The site on this bacterial lineage-specific thermal regulator protein posed a mixed chemical problem: its leucines and valines lay among charged and polar side chains, mostly on helices. A nanobody had to cover the greasy surface while compensating any polar groups it took away from water.

Target: MATENLEKEMNRGFLQLVILIVLETPMYGYMMMKNMQEKGAVIEESTLYPLMRRLESQGLLTSRWDTSENKARKYYQITEEGKVVRDKLADIVRKQFMLVEKLKGGDIK

Starting nanobody: DVQLQASGGGSVQAGGSLRLSCVASQNISDVFLMGWYRQVPGSQRERVALIFGEITVAAGSVEGRFTISRDNAKNSIYLQMNNLKPEDSAVYYCRAIHGNDYWGQGTQVTVSS

Structure prediction before any mutation:
Amino acid sequence: MATENLEKEMNRGFLQLVILIVLETPMYGYMMMKNMQEKGAVIEESTLYPLMRRLESQGLLTSRWDTSENKARKYYQITEEGKVVRDKLADIVRKQFMLVEKLKGGDIK
Amino acid sequence: DVQLQASGGGSVQAGGSLRLSCVASQNISDVFLMGWYRQVPGSQRERVALIFGEITVAAGSVEGRFTISRDNAKNSIYLQMNNLKPEDSAVYYCRAIHGNDYWGQGTQVTVSS
């Protein structure tokens, strides 16, 4: 119960960072799910698309339609503002990891 | 529509300080990306600082001198500008992105040597 709530809070912010990292390369939703799955992260469409749309509305992602290959696909890509925010978030996560390791009884060498 | 009102500009000697304010017409507590930009006539607007939630980032050219902050109770963001230099002279614009891209009308900052 309490662990599930804490995990949901952690995952929400973490998944947004992951999306911003992956979308350095333009991708449509299926490409994203496949790419993340190859790296050991599994995310459902029902979770992924709302996050991408929110990040776009916040100006961290942009999108374009591509009709090559006789299919209309919506590609997402990180914006310049998004890269700034992503790099800061990644640095914060790294520092948080270092703190956790230090408090567990050891410095990271 | 969100209306943004920028203020606090003026003339100051090099080394001086100014604080810019940007007041939003609506509650901005849920607006995740806001920032300050500046423009010299004939050039593109240049990003000066961003605020996203609790995350703040200043551009390298102003890092350590400029600080962006937010006061949700006043629906405002601020830019504290210290140790001003003549190259900081520009029109400063606040920006908010929440579905749409909103810009303030700008406030002139002039730094004399």

All structures and outcomes here were computed, not measured. Numbering is sequential along each chain and follows no antibody scheme. Every change was made in the binder, in its CDR loops or framework, and each mutant was built on and compared with the running best, initially the starting nanobody.

## Mutant 1: R95F

R95 in CDR3 formed a salt bridge with target E81. Replacing it with phenylalanine was predicted to impair binding severely. The mutant could not be placed reliably on the target, probably because a neutral ring could not balance the glutamate's charge.

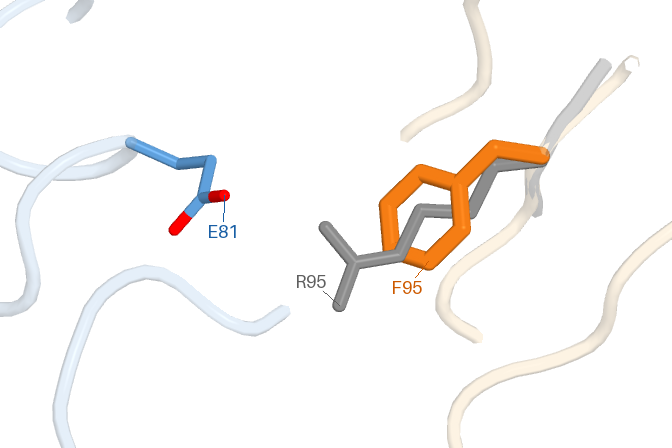
R95F laid onto the earlier pose beside target E81, with the old side chain gray, the new one orange and the target blue. Only one of the repeated predictions is pictured each time, with dashes for its possible hydrogen bonds; the discussion ignores those that don't recur across predictions.

## Mutant 2: V57L and H98Y

V57 in CDR2 rested against target V84 and K88, while H98 in CDR3 grazed target S57. The pair came out behind in the prediction, with no dependable pose. The longer leucine may have crowded a snug spot, but either change could have been responsible.

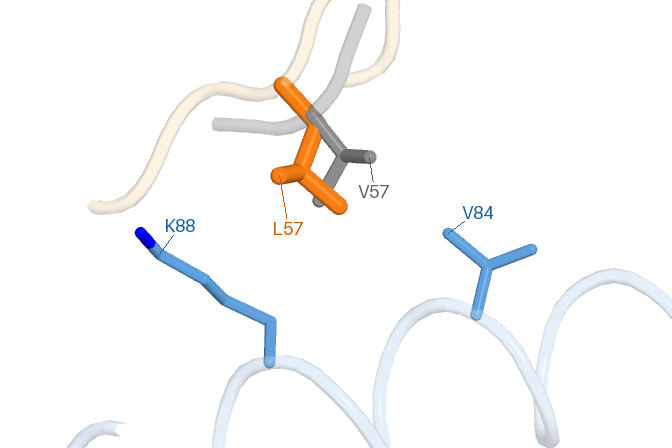
V57L with target V84 and K88.

## Mutant 3: L33F and R95K

L33 in CDR1 lay against target E81, the charge partner of binder R95. These changes were predicted to be neutral and were not kept. F33 and K95 preserved both interactions, although binder L50 lost target E81 and binder I55 lost target I92. Positive charge at 95 seemed to matter more than arginine's particular shape.

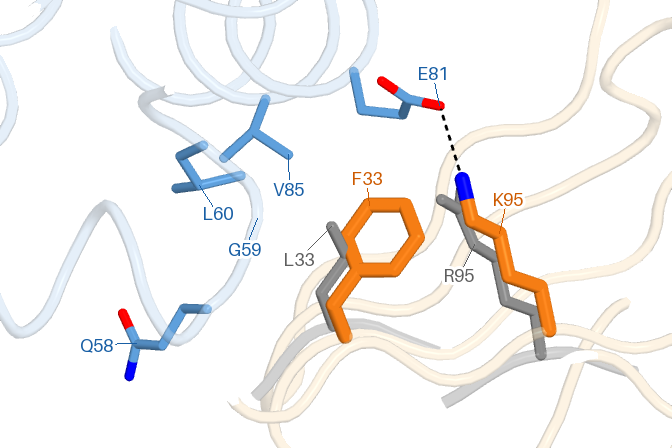
L33F and R95K with target Q58, G59, L60, E81 and V85.

## Mutant 4: F32H and F52T

F32 in CDR1 touched target Q58, and F52 in CDR2 covered target Q58, L60 and V85. The mutant came out about level in the prediction and was set aside. H32 made no lasting contact and T52 reached only V85; binder R47 gained target V84, while I55 lost target I92. Neither phenyl ring appeared essential.

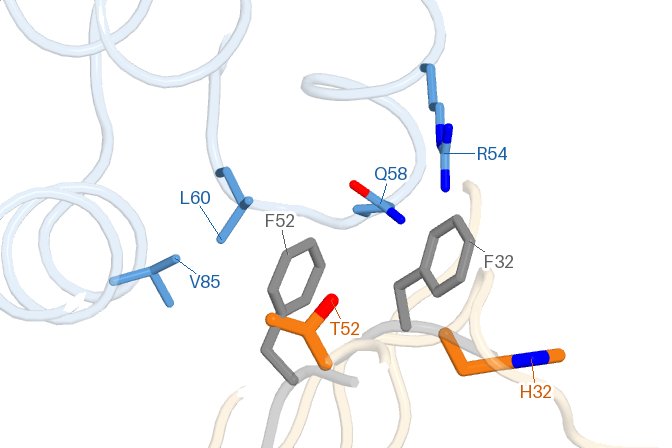
F32H and F52T with target R54, Q58, L60 and V85.

## Mutant 5: F32T

Here F32, which leaned on target Q58, was changed alone. Predicted binding hardly moved, and the starting design remained the running best. T32 had no steady partner, suggesting that the ring's contact had been worth little.

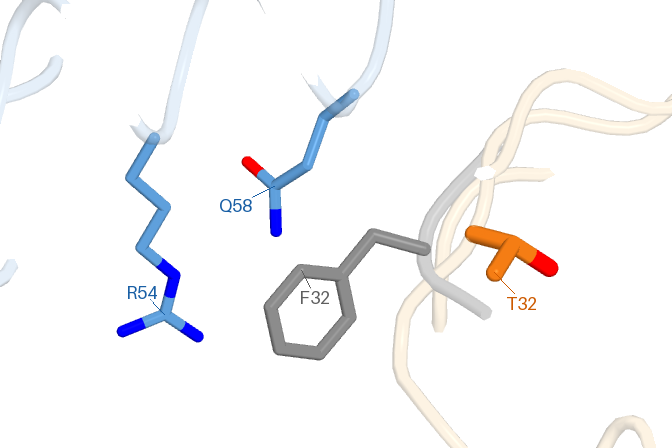
F32T with target R54 and Q58.

## Mutant 6: V31D and H98W

V31 in CDR1 had no stable target contact, and H98 only brushed target S57. Together the changes were predicted to improve binding, and both were carried forward. D31 formed a salt bridge with target R54, W98 lay against target S57 and Q58, and framework R47 reached target V84. The new charge pair and the broad indole ring were both plausible contributors, but neither was tested alone.

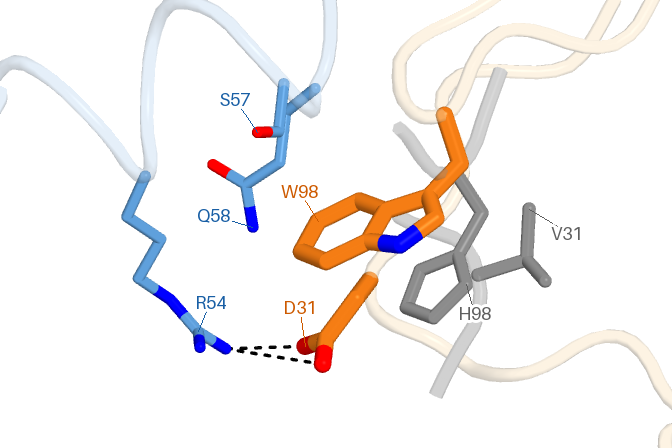
V31D and H98W with target R54, S57 and Q58.

## Mutant 7: L33F and L50S

L33 now touched target L60 and E81, while L50 in CDR2 sat against target E81 and V84. The combination was predicted to be deleterious. F33 added target V85, but S50 scarcely reached V84, and framework Y37 lost its hydrogen bond to E81. Since L33F had been tolerated alongside R95K, losing nonpolar bulk at 50 was the likelier cause.

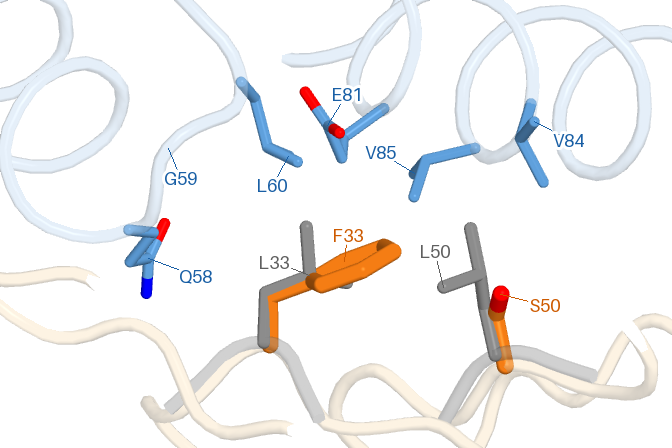
L33F and L50S with target L60, E81, V84 and V85.

## Mutant 8: F52L

The F52 ring spanned target Q58, L60 and V85. With leucine there, the mutant came out ahead in the prediction and became the running best. L52 touched only Q58, and binder I97 lost target G59, so the contacts did not explain the gain. A smaller nonpolar side chain may simply have fitted more easily.

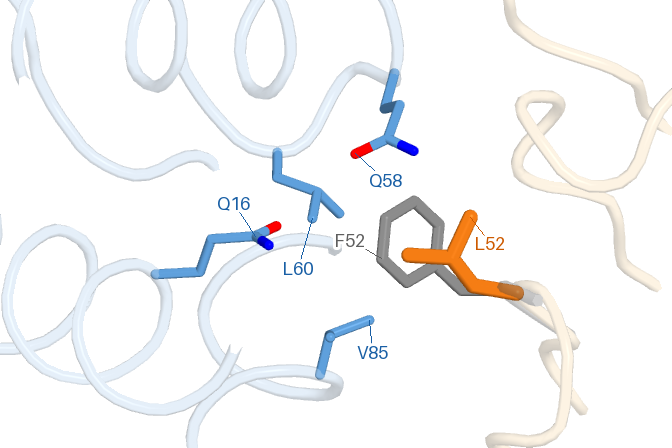
F52L with target Q16, Q58, L60 and V85.

## Mutant 9: F32Y and N100G

By this stage neither F32 nor N100 in CDR3 had a steady hold on the target. The pair was predicted to be neutral and was dropped. Y32 and G100 found no lasting partners either, consistent with positions outside the working interface.

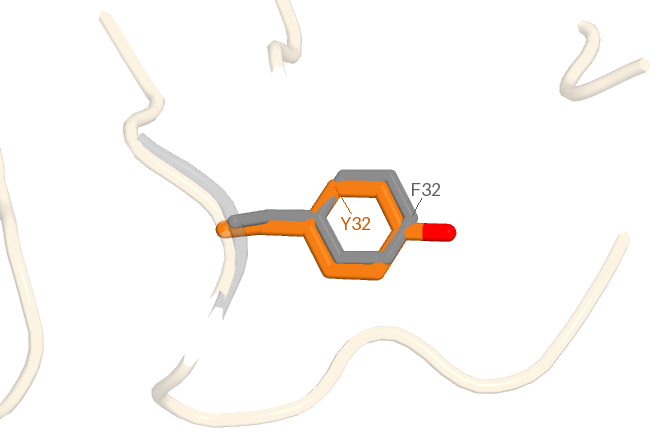
F32Y, with no target residue close enough to draw.

## Mutant 10: L52H and I97Y

L52 and the CDR3 residue I97 both rested on target Q58. This mutant fell far behind in the prediction. Yet H52 touched target Q58, L60 and V85, Y97 touched target S57, Q58 and G59, and binder L33 gained L60. Binder D31, however, lost a backbone hydrogen bond to Q58. A polar histidine on greasy surface, or a bulky tyrosine displacing its neighbors, might have outweighed the wider contact.

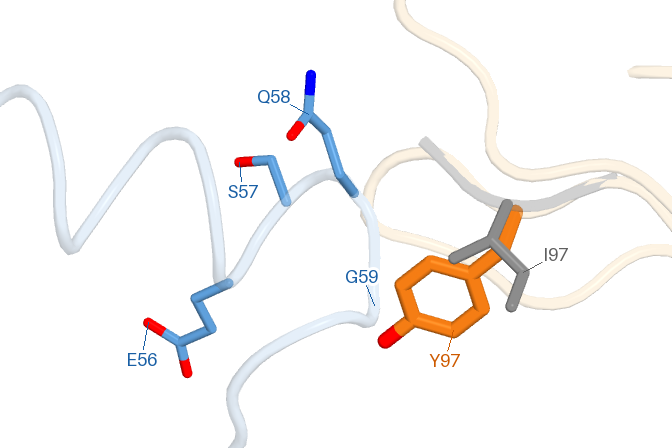
I97Y with target E56, S57, Q58 and G59.

## Mutant 11: M34K and N100G

Neither M34 in CDR1 nor N100 made steady contact with the target. The changes were predicted to be beneficial, and both entered the running best. K34 and G100 also lacked stable contacts, although binder L33 gained target L60. N100G had been neutral alongside F32Y, hinting at an indirect effect of K34 on its loop, but the contacts left the cause unresolved.

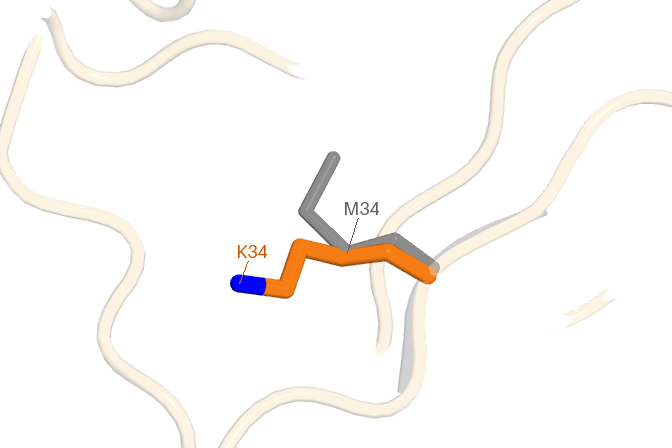
M34K, with no target residue close enough to draw.

## Mutant 12: G99P

G99 in CDR3 shared a backbone-to-backbone hydrogen bond with target S57. Proline was predicted to impair binding greatly. That bond vanished, as did binder D31's backbone bond to target Q58, R47's salt bridge with target E81 and I55's contact with target K88; L52 gained target L60. Proline lacks an amide hydrogen and restricts the backbone, so it probably disturbed the loop and shifted the binder.

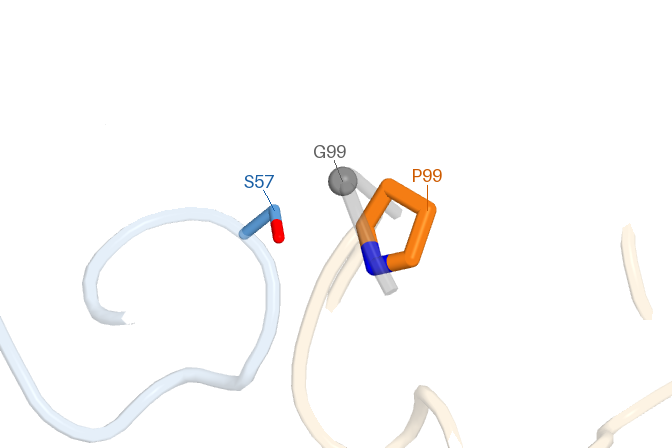
G99P with target S57.

## Mutant 13: T56K and G99N

T56 in CDR2 skimmed target K88, and G99 held the backbone of target S57. The prediction was essentially unchanged, so neither change was kept. K56 still only skimmed K88, while N99 preserved the backbone bond and added another hydrogen bond to S57. Position 99 apparently had room for a side chain.

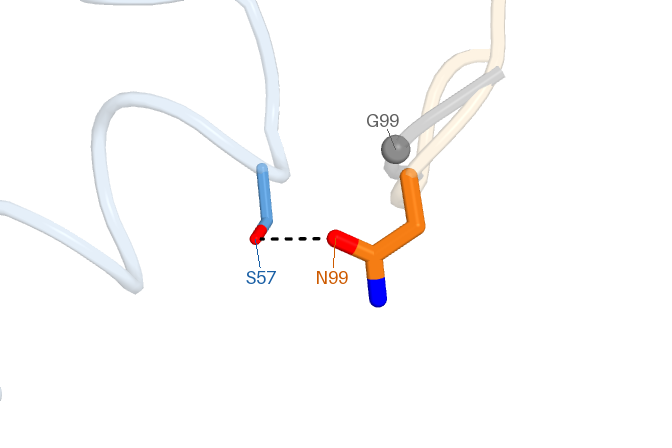
G99N with target S57.

## Mutant 14: R95V and I97L

R95 paired with target E81, and I97 pressed on target Q58. The changes were predicted to be strongly deleterious, and no reliable pose emerged. I97L could have contributed, but the result with R95F pointed to the lost positive charge.

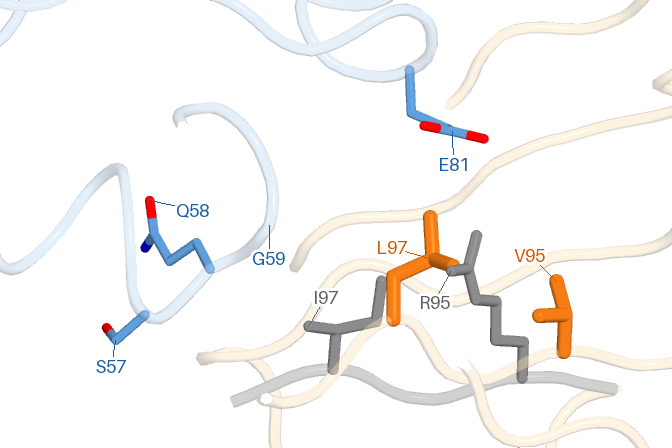
R95V and I97L with target S57, Q58, G59 and E81.

## Mutant 15: G99S

Serine replaced the glycine bonded to the backbone of target S57. The mutant drew level in the prediction and was not adopted. Like asparagine, S99 kept that bond and made a further one to S57, which perhaps only replaced a bond to water.

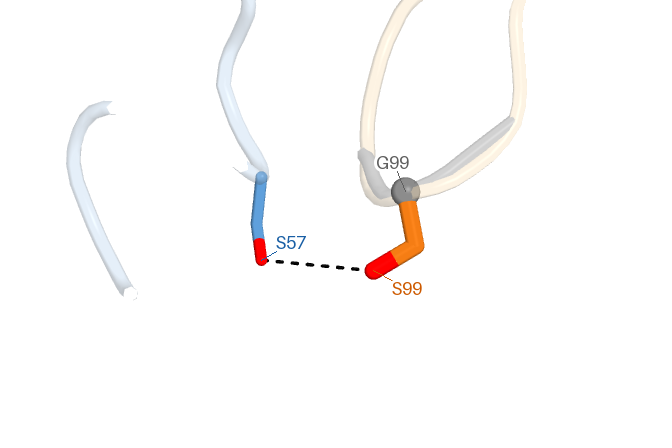
G99S with target S57.

## Mutant 16: L50M and T56V

L50 lay against target E81 and V84, while T56 just reached target K88. The pair was predicted to be neutral, leaving the running best in place. M50 and V56 kept those contacts, though binder L33 lost target L60. Methionine probably supplied the nonpolar bulk that serine had lacked.

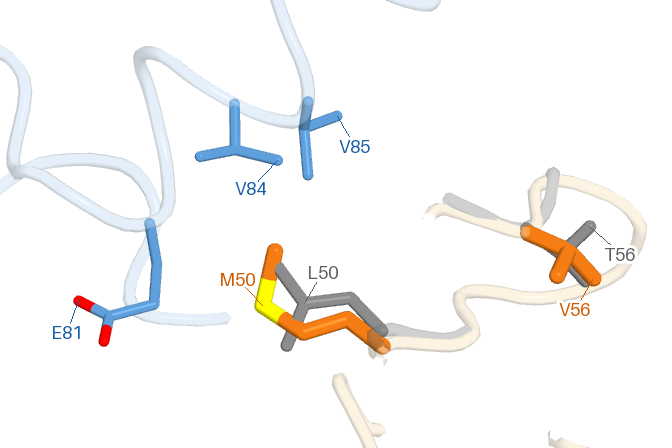
L50M and T56V with target E81, V84 and V85.

## The resulting design

The overall best was mutant 11, carrying V31D, M34K, F52L, H98W and N100G. It came out far ahead of the start in the prediction, with a confidently modelled interface.

Final nanobody: DVQLQASGGGSVQAGGSLRLSCVASQNISDDFLKGWYRQVPGSQRERVALILGEITVAAGSVEGRFTISRDNAKNSIYLQMNNLKPEDSAVYYCRAIWGGDYWGQGTQVTVSS

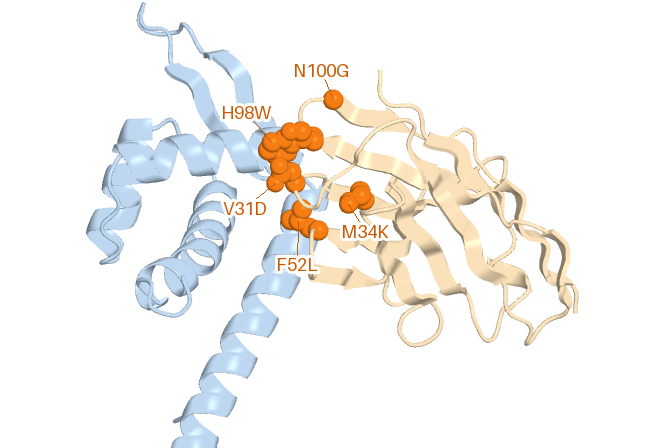
The final complex, with the target pale blue, the binder pale orange and side chains that differ from the start as orange spheres.

Above all, the predictions favored a positive charge at binder position 95, arginine or apparently lysine, facing target E81. Binder Y37 and R47 gave that glutamate further polar partners. Aspartate at 31 and tryptophan at 98 were favored as a pair, together engaging target R54, S57 and Q58.

Around these, the favored design used medium-sized nonpolar side chains: L33 on target L60 and E81, L50 and V57 around target V84, I55 on target K88 and L89, and L52 and I97 on target Q58. Position 99 appeared to need a backbone able to bond with target S57, which glycine, serine and asparagine all provided. Binder positions 32 and 56 tolerated variety.

The predictions argued against an uncharged residue at 95 or proline at 99. Less certainly, because these changes came in pairs, they also disfavored serine at 50, L52H with I97Y, and V57L with H98Y.